The target is the lipopolysaccharide export system protein LptC from a gammaproteobacterium: MTTSWGSALVFVIFGALTFWLWQQLDETQGYIMPIGVHEPDYYIEDMVRNTLDENGALKNVLYADLVTHFPDDDTTELDRPRMEIYNGKSDPWYVIAESGWVSSGSEVVLLHGEVEIWRLDKTGNREFEVITSELRVLPQEQYAETSDPATITSKATISRTIGMRANFAHDRLELLKQVRSRHEVNPQI

The starting design is a 67-residue minibinder: MTEAEKELVETASKPPGYSFDPKDNTIKFPAGIDLVLMPSEKPEEPAEPNEIAFYIDEDGKPILVDQ

Co-folded model of the target and the binder:
Amino acid sequence: MTTSWGSALVFVIFGALTFWLWQQLDETQGYIMPIGVHEPDYYIEDMVRNTLDENGALKNVLYADLVTHFPDDDTTELDRPRMEIYNGKSDPWYVIAESGWVSSGSEVVLLHGEVEIWRLDKTGNREFEVITSELRVLPQEQYAETSDPATITSKATISRTIGMRANFAHDRLELLKQVRSRHEVNPQI
Amino acid sequence: MTEAEKELVETASKPPGYSFDPKDNTIKFPAGIDLVLMPSEKPEEPAEPNEIAFYIDEDGKPILVDQ
Repeated sequence: MTTSWGSALVFVIFGALTFWLWQQLDETQGYIMPIGVHEPDYYIEDMVRNTLDENGALKNVLYADLVTHFPDDDTTELDRPRMEIYNGKSDPWYVIAESGWVSSGSEVVLLHGEVEIWRLDKTGNREFEVITSELRVLPQEQYAETSDPATITSKATISRTIGMRANFAHDRLELLKQVRSRHEVNPQI
Repeated sequence: MTEAEKELVETASKPPGYSFDPKDNTIKFPAGIDLVLMPSEKPEEPAEPNEIAFYIDEDGKPILVDQ
């Protein structure tokens, strides 16, 4: 047999090995994430997440009793989310909800069910409180909005609205529709 | 200012750190919180005896709610 036969055999073996390795990579690639299945890949219990601004100062803290991540769309579900929002010029804003959803890249947080938003006085009591539902939060902008009814309560005032925008960065809330505000004439504060 | 606006400003300013500005329809709270009221329809619920209730009309004017 000539050396041409031996060379041909070597090329066939290398080609077969290369093709076999290539097939193994294809199968492994498809194993990592089943397409079209919305199943969780991990859970976190008692999650705490700090987010810092571009200067390294605290921007917000997010807590949840349970975090469930979905790799197919890179979304996250939150159980009992709680958020602290730090704007660098006032005491923090506190937000709680029954459940939440976090978009891919954490650009949008949806807070579901009853949502409570408040500020504390120096004795640790709520001095300013919002009760609403279905809050859409943009954490990087320190902004939130809802189309649902909201009740805003302080020691001397109660205001009601349908729809609200909250700018936590500037300590400013806008009441959008069917707005009624009432002030106690002789407040006990 | 109208008499309604004057009464509203006086009542809203009684508690320490509270105020109301009828020019921009903003309630100011202790600790520097601003609450902006947008124009809306007259609410159906009447005011209660020991309170002043108001809304903002289409022209941006605060209107007292009758008892």

The site is largely made of target strands. Binder residues 34 to 38 pair through their backbone with target Asp171, Leu173 and Leu175, while residues 50 to 54 run along the stretch from Ser181 to Val185. The binder's first helix lies by His183, and the following loop reaches Ser154 to Thr157. Throughout, residues numbered up to 67 are the binder's and higher numbers are the target's. The structures and binding effects described here may be plausible, but all are computed and none has been measured. Each step is made on the parent, the best design so far.

The first step is Ala53His, at a strand position resting against target Arg182. Predicted binding is essentially unchanged. Histidine keeps that contact, and its extra bulk brings no evident benefit. The starting design remains the parent.

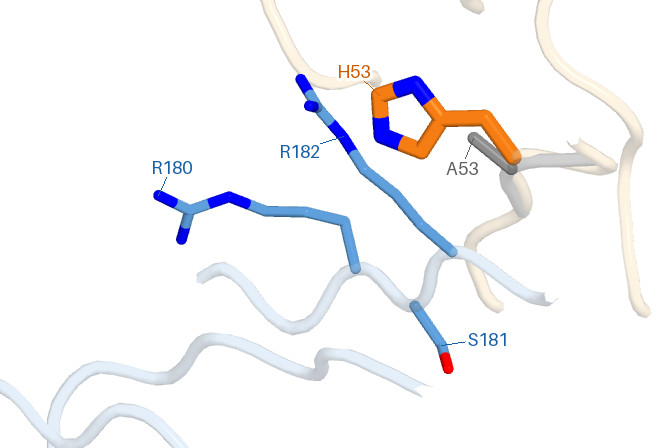
Ala53His near target Arg180, Ser181 and Arg182, with the old side chain gray, the new one orange and target residues blue. Each close-up shows one of several predicted models, with close polar atoms joined by dashes; only those that persist from model to model count as bonds in the text.

Ile33Leu and Tyr55Asp come together. Ile33 sits against Trp93, Arg119 and Phe128, while Tyr55 only grazes Val179. The pair is disfavored by the calculation and dropped. Leu33 gives up Arg119 for Asp171 and Leu173, and Asp55 forms a salt bridge with Arg180. Either change could be responsible, but the new charge pair is not enough to offset the cost.

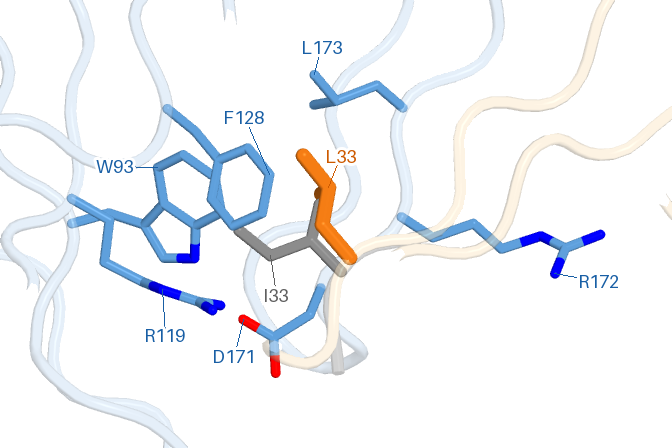
Ile33Leu with target Trp93, Arg119, Phe128 and Asp171 to Leu173.

Ala31Gln lengthens a loop residue that just brushes Arg119 and Glu127. Predicted binding stays about level, so the parent stands. Glutamine hydrogen-bonds to Arg119 and the Leu120 backbone, perhaps only replacing bonds that water would otherwise supply.

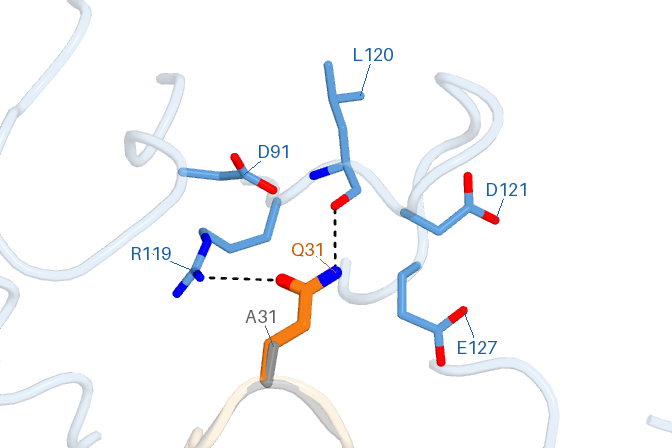
Ala31Gln near target Arg119, Leu120 and Glu127.

The next step combines Thr11Phe in the helix with Pro15Gln just beyond it. Thr11 makes glancing contact with His183 to Val185, and Pro15 lies against Ala156 and Pro187. Predicted binding is stronger, and this becomes the parent. Phe11 covers Ser181, Arg182 and His183, with a backbone hydrogen bond to His183. Gln15 touches Ala156 and also hydrogen-bonds to His183. The ring plausibly buries surface that threonine cannot reach, though this step does not separate the two changes. In the new model, the binder's strand at 52 to 54 pairs two residues earlier along the target.

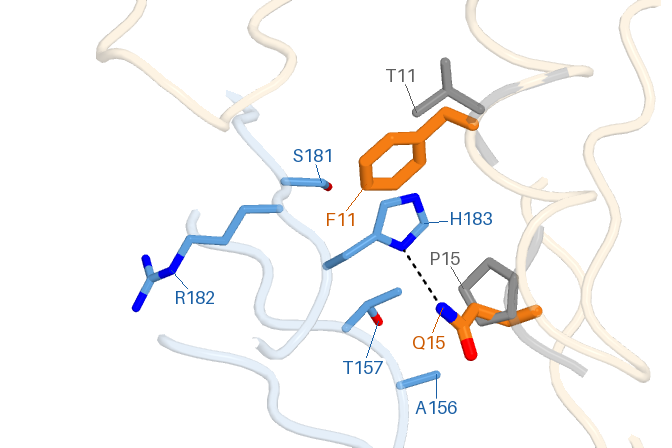
Thr11Phe and Pro15Gln with target Ala156, Thr157 and Ser181 to His183, the old binder laid onto the new pose.

Phe54Met alters a strand residue that now meets Val179 through both packing and a backbone hydrogen bond. The calculation favors it, and it is carried forward. Methionine keeps both interactions, binder Leu37 gains contact with Val179, and Glu51 loses a salt bridge to Arg160. A flexible side chain may let the hydrophobic groups settle together, although the contacts give only a hint of this.

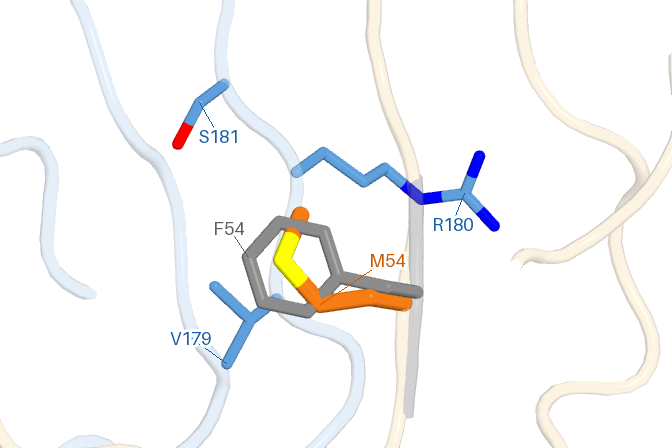
Phe54Met beside target Val179, Arg180 and Ser181.

Ala47Pro falls in a loop, at a residue that scarcely reaches Arg180. With predicted binding much the same, it is not kept. Proline is equally peripheral, and the return of the salt bridge between Glu51 and Arg160 brings no clear gain.

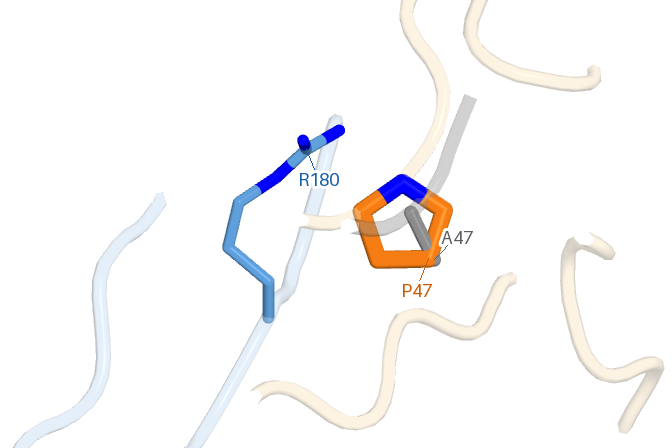
Ala47Pro near target Arg180.

Asp34Trp and Ile52Asp alter both pairing strands. Asp34 has backbone bonds to Asp171 and Leu173 and a salt bridge to Arg172, while Ile52 pairs with and leans on Ser181. Predicted binding is far weaker, and the pair is discarded. The variant cannot be placed reliably on the target. Losing the salt bridge could contribute, as could replacing a good strand former with a charged, poor one.

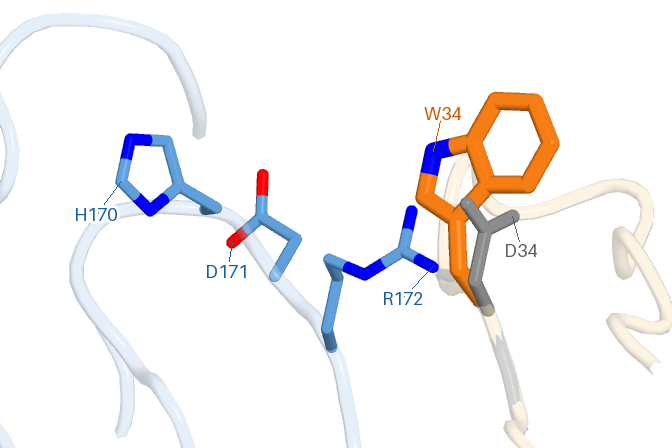
Asp34Trp beside target His170, Asp171 and Arg172.

Leu37Trp enlarges a strand residue nestled against Leu175 and Val179. The calculation strongly disfavors it, leaving the parent in place. Tryptophan keeps those contacts and reaches Ser181, but binder Met54 loses both its packing and its backbone bond with Val179. The ring probably crowds out the neighboring strand.

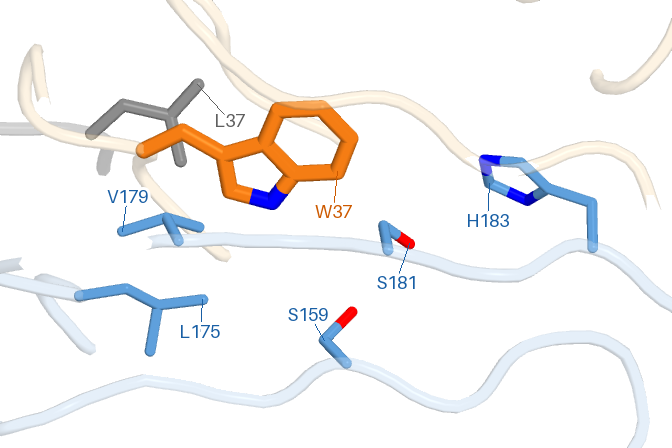
Leu37Trp among target Ser159, Leu175, Val179, Ser181 and His183.

Leu37Tyr puts a different ring in place of the same leucine, against Leu175 and Val179. Predicted binding is again sharply reduced, and leucine stays. Tyrosine hydrogen-bonds to Ser159 and Ser181, but binder Phe11 loses Ser181 and Arg182. Both aromatics reach farther and disturb other contacts, suggesting that this space suits something leucine-sized.

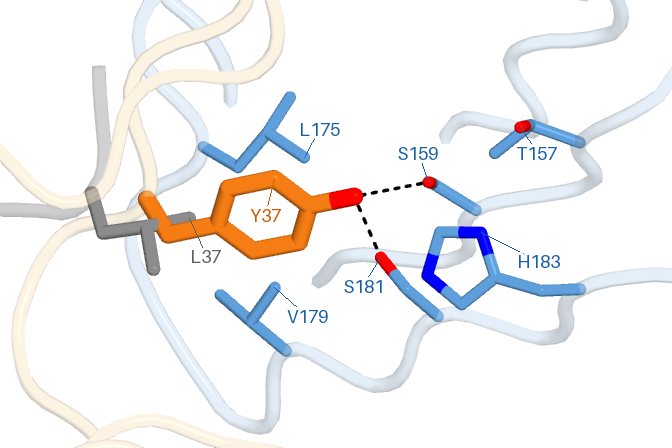
Leu37Tyr among target Ser159, Leu175, Val179 and Ser181.

Ala47Asn is paired with Ala53Trp. Ala47 skims Arg180, and Ala53 now sits against it. The result is much weaker predicted binding, so neither is retained. Asn47 has no lasting target contact, while Trp53 spreads over Ile158, Arg160 and Arg180 to Arg182. The binder shifts, and Phe11 comes away from Ser181 and Arg182. Tryptophan's bulk is a likely cause, though it is not tested alone.

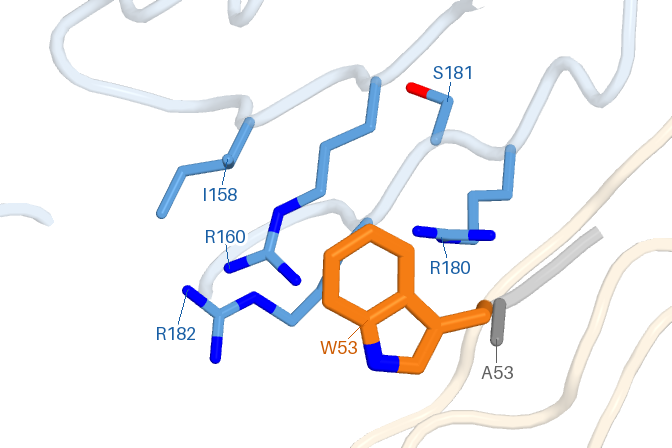
Ala53Trp with target Ile158, Arg160 and Arg180 to Arg182, the old binder laid onto the new pose.

Phe11Leu comes with Met38Tyr. Phe11 spans Ser181 to His183, and the loop residue Met38 lies along Glu174 to Leu176, backbone-bonded to Leu175. Predicted binding is reduced, and the parent holds. Tyr38 preserves methionine's contacts and adds a hydrogen bond to Glu174, whereas Leu11 touches only His183. The smaller footprint at 11 is the likelier explanation, but the effects are not separated.

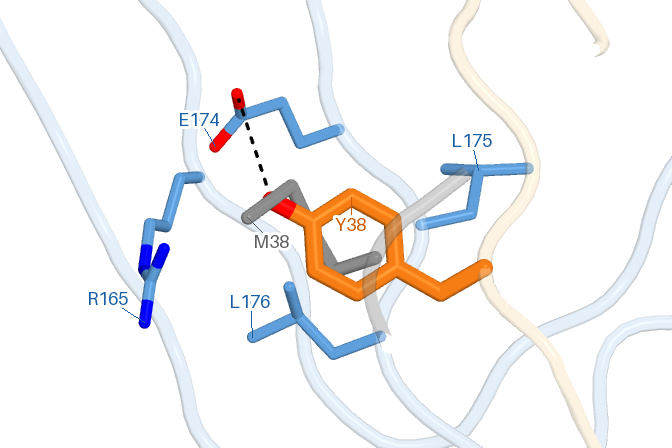
Met38Tyr with target Arg165 and Glu174 to Leu176.

Ala12Phe changes a helix residue with no consistent target contact in the parent. Predicted binding is improved, making this the new parent. Phe12 reaches Ser181 without displacing other contacts, so the ring probably fills vacant space beside Phe11.

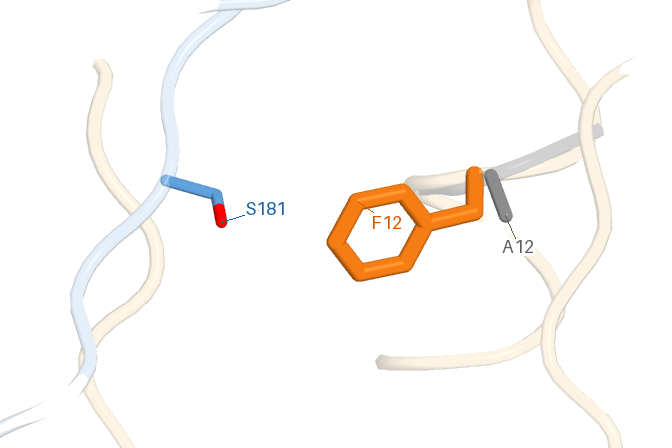
Ala12Phe beside target Ser181.

Asn50Glu affects the loop leading into the strand at 52 to 54, where asparagine only lightly meets Ser181 and Arg182. It is heavily disfavored by the calculation and set aside. No dependable bound arrangement emerges. Such slight contacts do not explain this, but asparagine may support a turn that positions the strand.

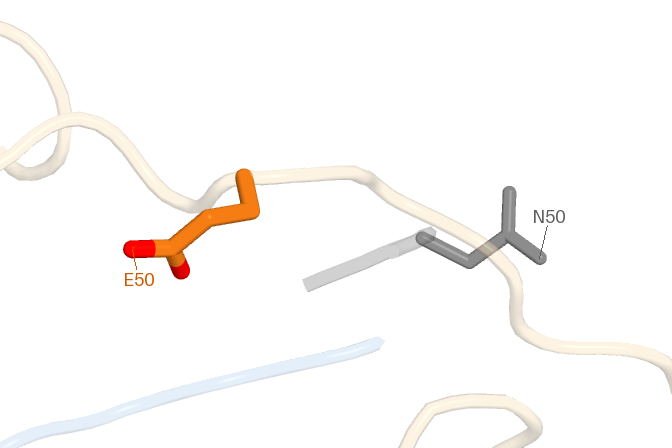
Asn50Glu, with the variant laid onto the earlier design's pose and no target residue close enough to draw.

Tyr18Leu replaces a loop residue that touches Ser154, Ala156 and Thr157 and hydrogen-bonds to Ser154 and the Ala156 backbone. Predicted binding hardly moves, and tyrosine is retained. Leucine still meets Ala156 and Thr157, so the lost hydrogen bonds appear dispensable.

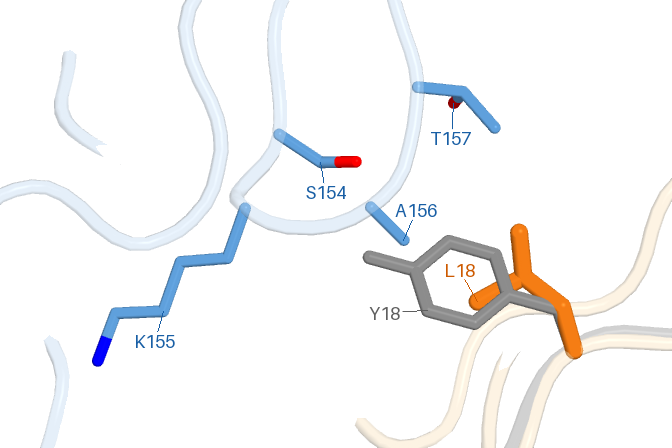
Tyr18Leu against target Ser154 to Thr157.

Phe12Ile and Ile52Val shrink two side chains that both contact Ser181. Together they make predicted binding much weaker and are not adopted. Ile12 no longer holds a target contact, and Val52 keeps only the backbone bond. Uncovering Ser181 from two sides probably accounts for the loss, in unknown shares.

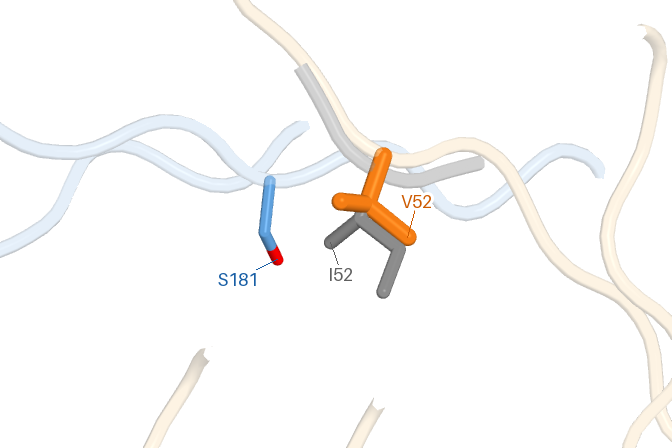
Ile52Val beside target Ser181.

Gln15Asp and Pro46Lys introduce charges into two loops. Gln15 rests on Ala156, and Pro46 bonds to Arg180 through its backbone. The calculation has no clear preference, so the parent continues. Asp15 keeps Ala156 and hydrogen-bonds to His183, while Lys46 preserves the backbone bond. Both positions seem tolerant, unless their effects cancel.

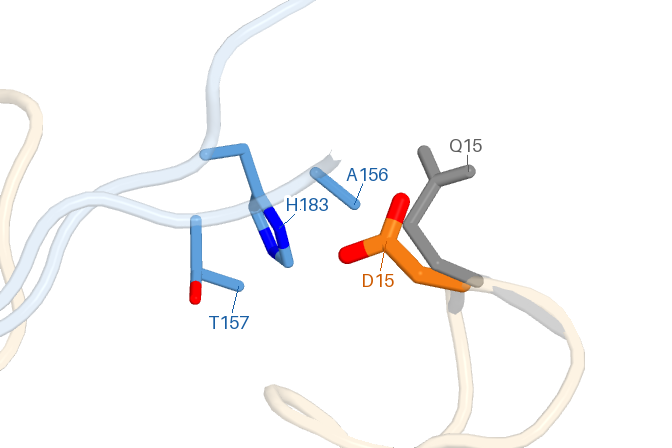
Gln15Asp near target Ala156, Thr157 and His183.

Leu35Ile reshapes a strand residue seated among Phe128, Ile152, Leu173 and Leu175. Predicted binding is about the same, and leucine is kept. Isoleucine retains only Phe128 and Leu175, but its hydrophobicity and preference for strands may compensate.

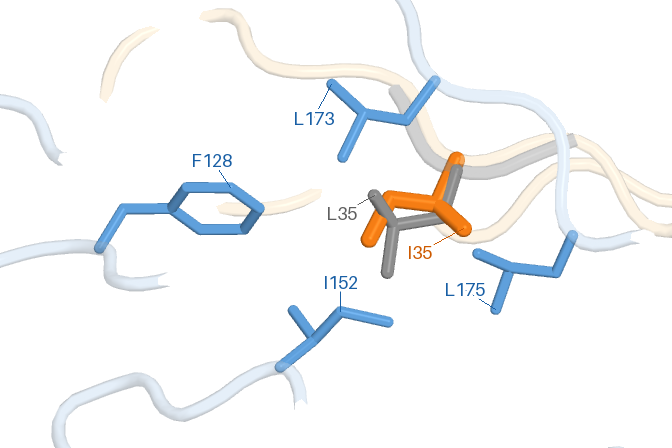
Leu35Ile among target Phe128, Ile152, Leu173 and Leu175.

Phe11Asn swaps the ring lying over Ser181 to His183 for a small polar group. Predicted binding is greatly reduced, and the change is dropped. Asn11 makes only marginal contact with His183 and Val185, and binder Phe12 moves from Ser181 to His183. This single change shows how much the modelled interface depends on position 11, probably because a large nonpolar face seats the helix.

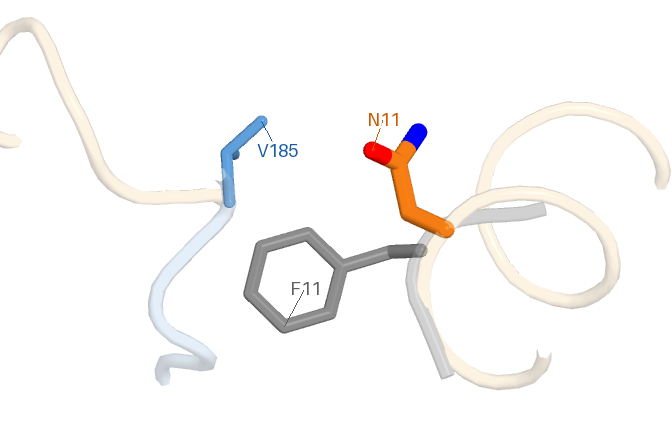
Phe11Asn near target Val185, the old binder laid onto the new pose.

The best design carries Thr11Phe, Ala12Phe, Pro15Gln and Phe54Met. Its predicted binding is far stronger than that of the start, and its interface is modelled with confidence: MTEAEKELVEFFSKQPGYSFDPKDNTIKFPAGIDLVLMPSEKPEEPAEPNEIAMYIDEDGKPILVDQ

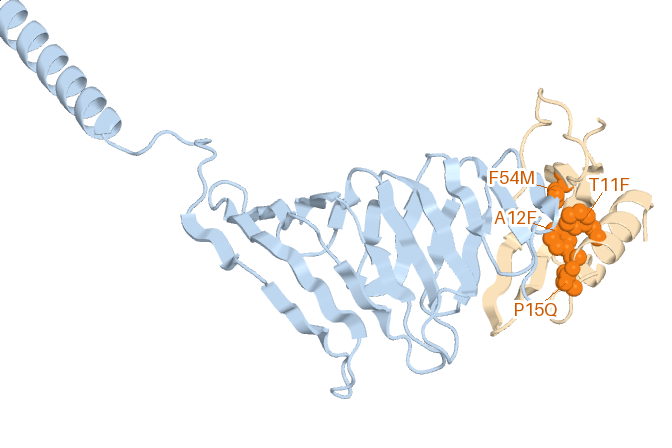
The final complex, with the target pale blue, the binder pale orange and side chains that differ from the start as orange spheres.

For this target, the predictions favor a binder that pairs its backbone with Asp171 to Leu175 and with Val179 to Ser181, then covers the adjoining surface with well-fitted hydrophobic side chains. Phenylalanines at 11 and 12 suit the patch from Ser181 to His183. Around Leu175 and Val179, the preference is for aliphatic or flexible groups: leucine or isoleucine at 35, leucine at 37 and methionine at 54. Asn50 is worth preserving, as are Ile33, Asp34 and Ile52, although those three were altered only in combination with other changes. Loop positions 15, 18, 31, 46 and 47 appear more forgiving.

The calculations argue against aromatics at 37, a smaller or polar residue at 11, glutamate at 50 and probably tryptophan at 53. Added hydrogen bonds and salt bridges bring little predicted benefit by themselves, and extra bulk is favored where it fills space without displacing the helix or the paired strands.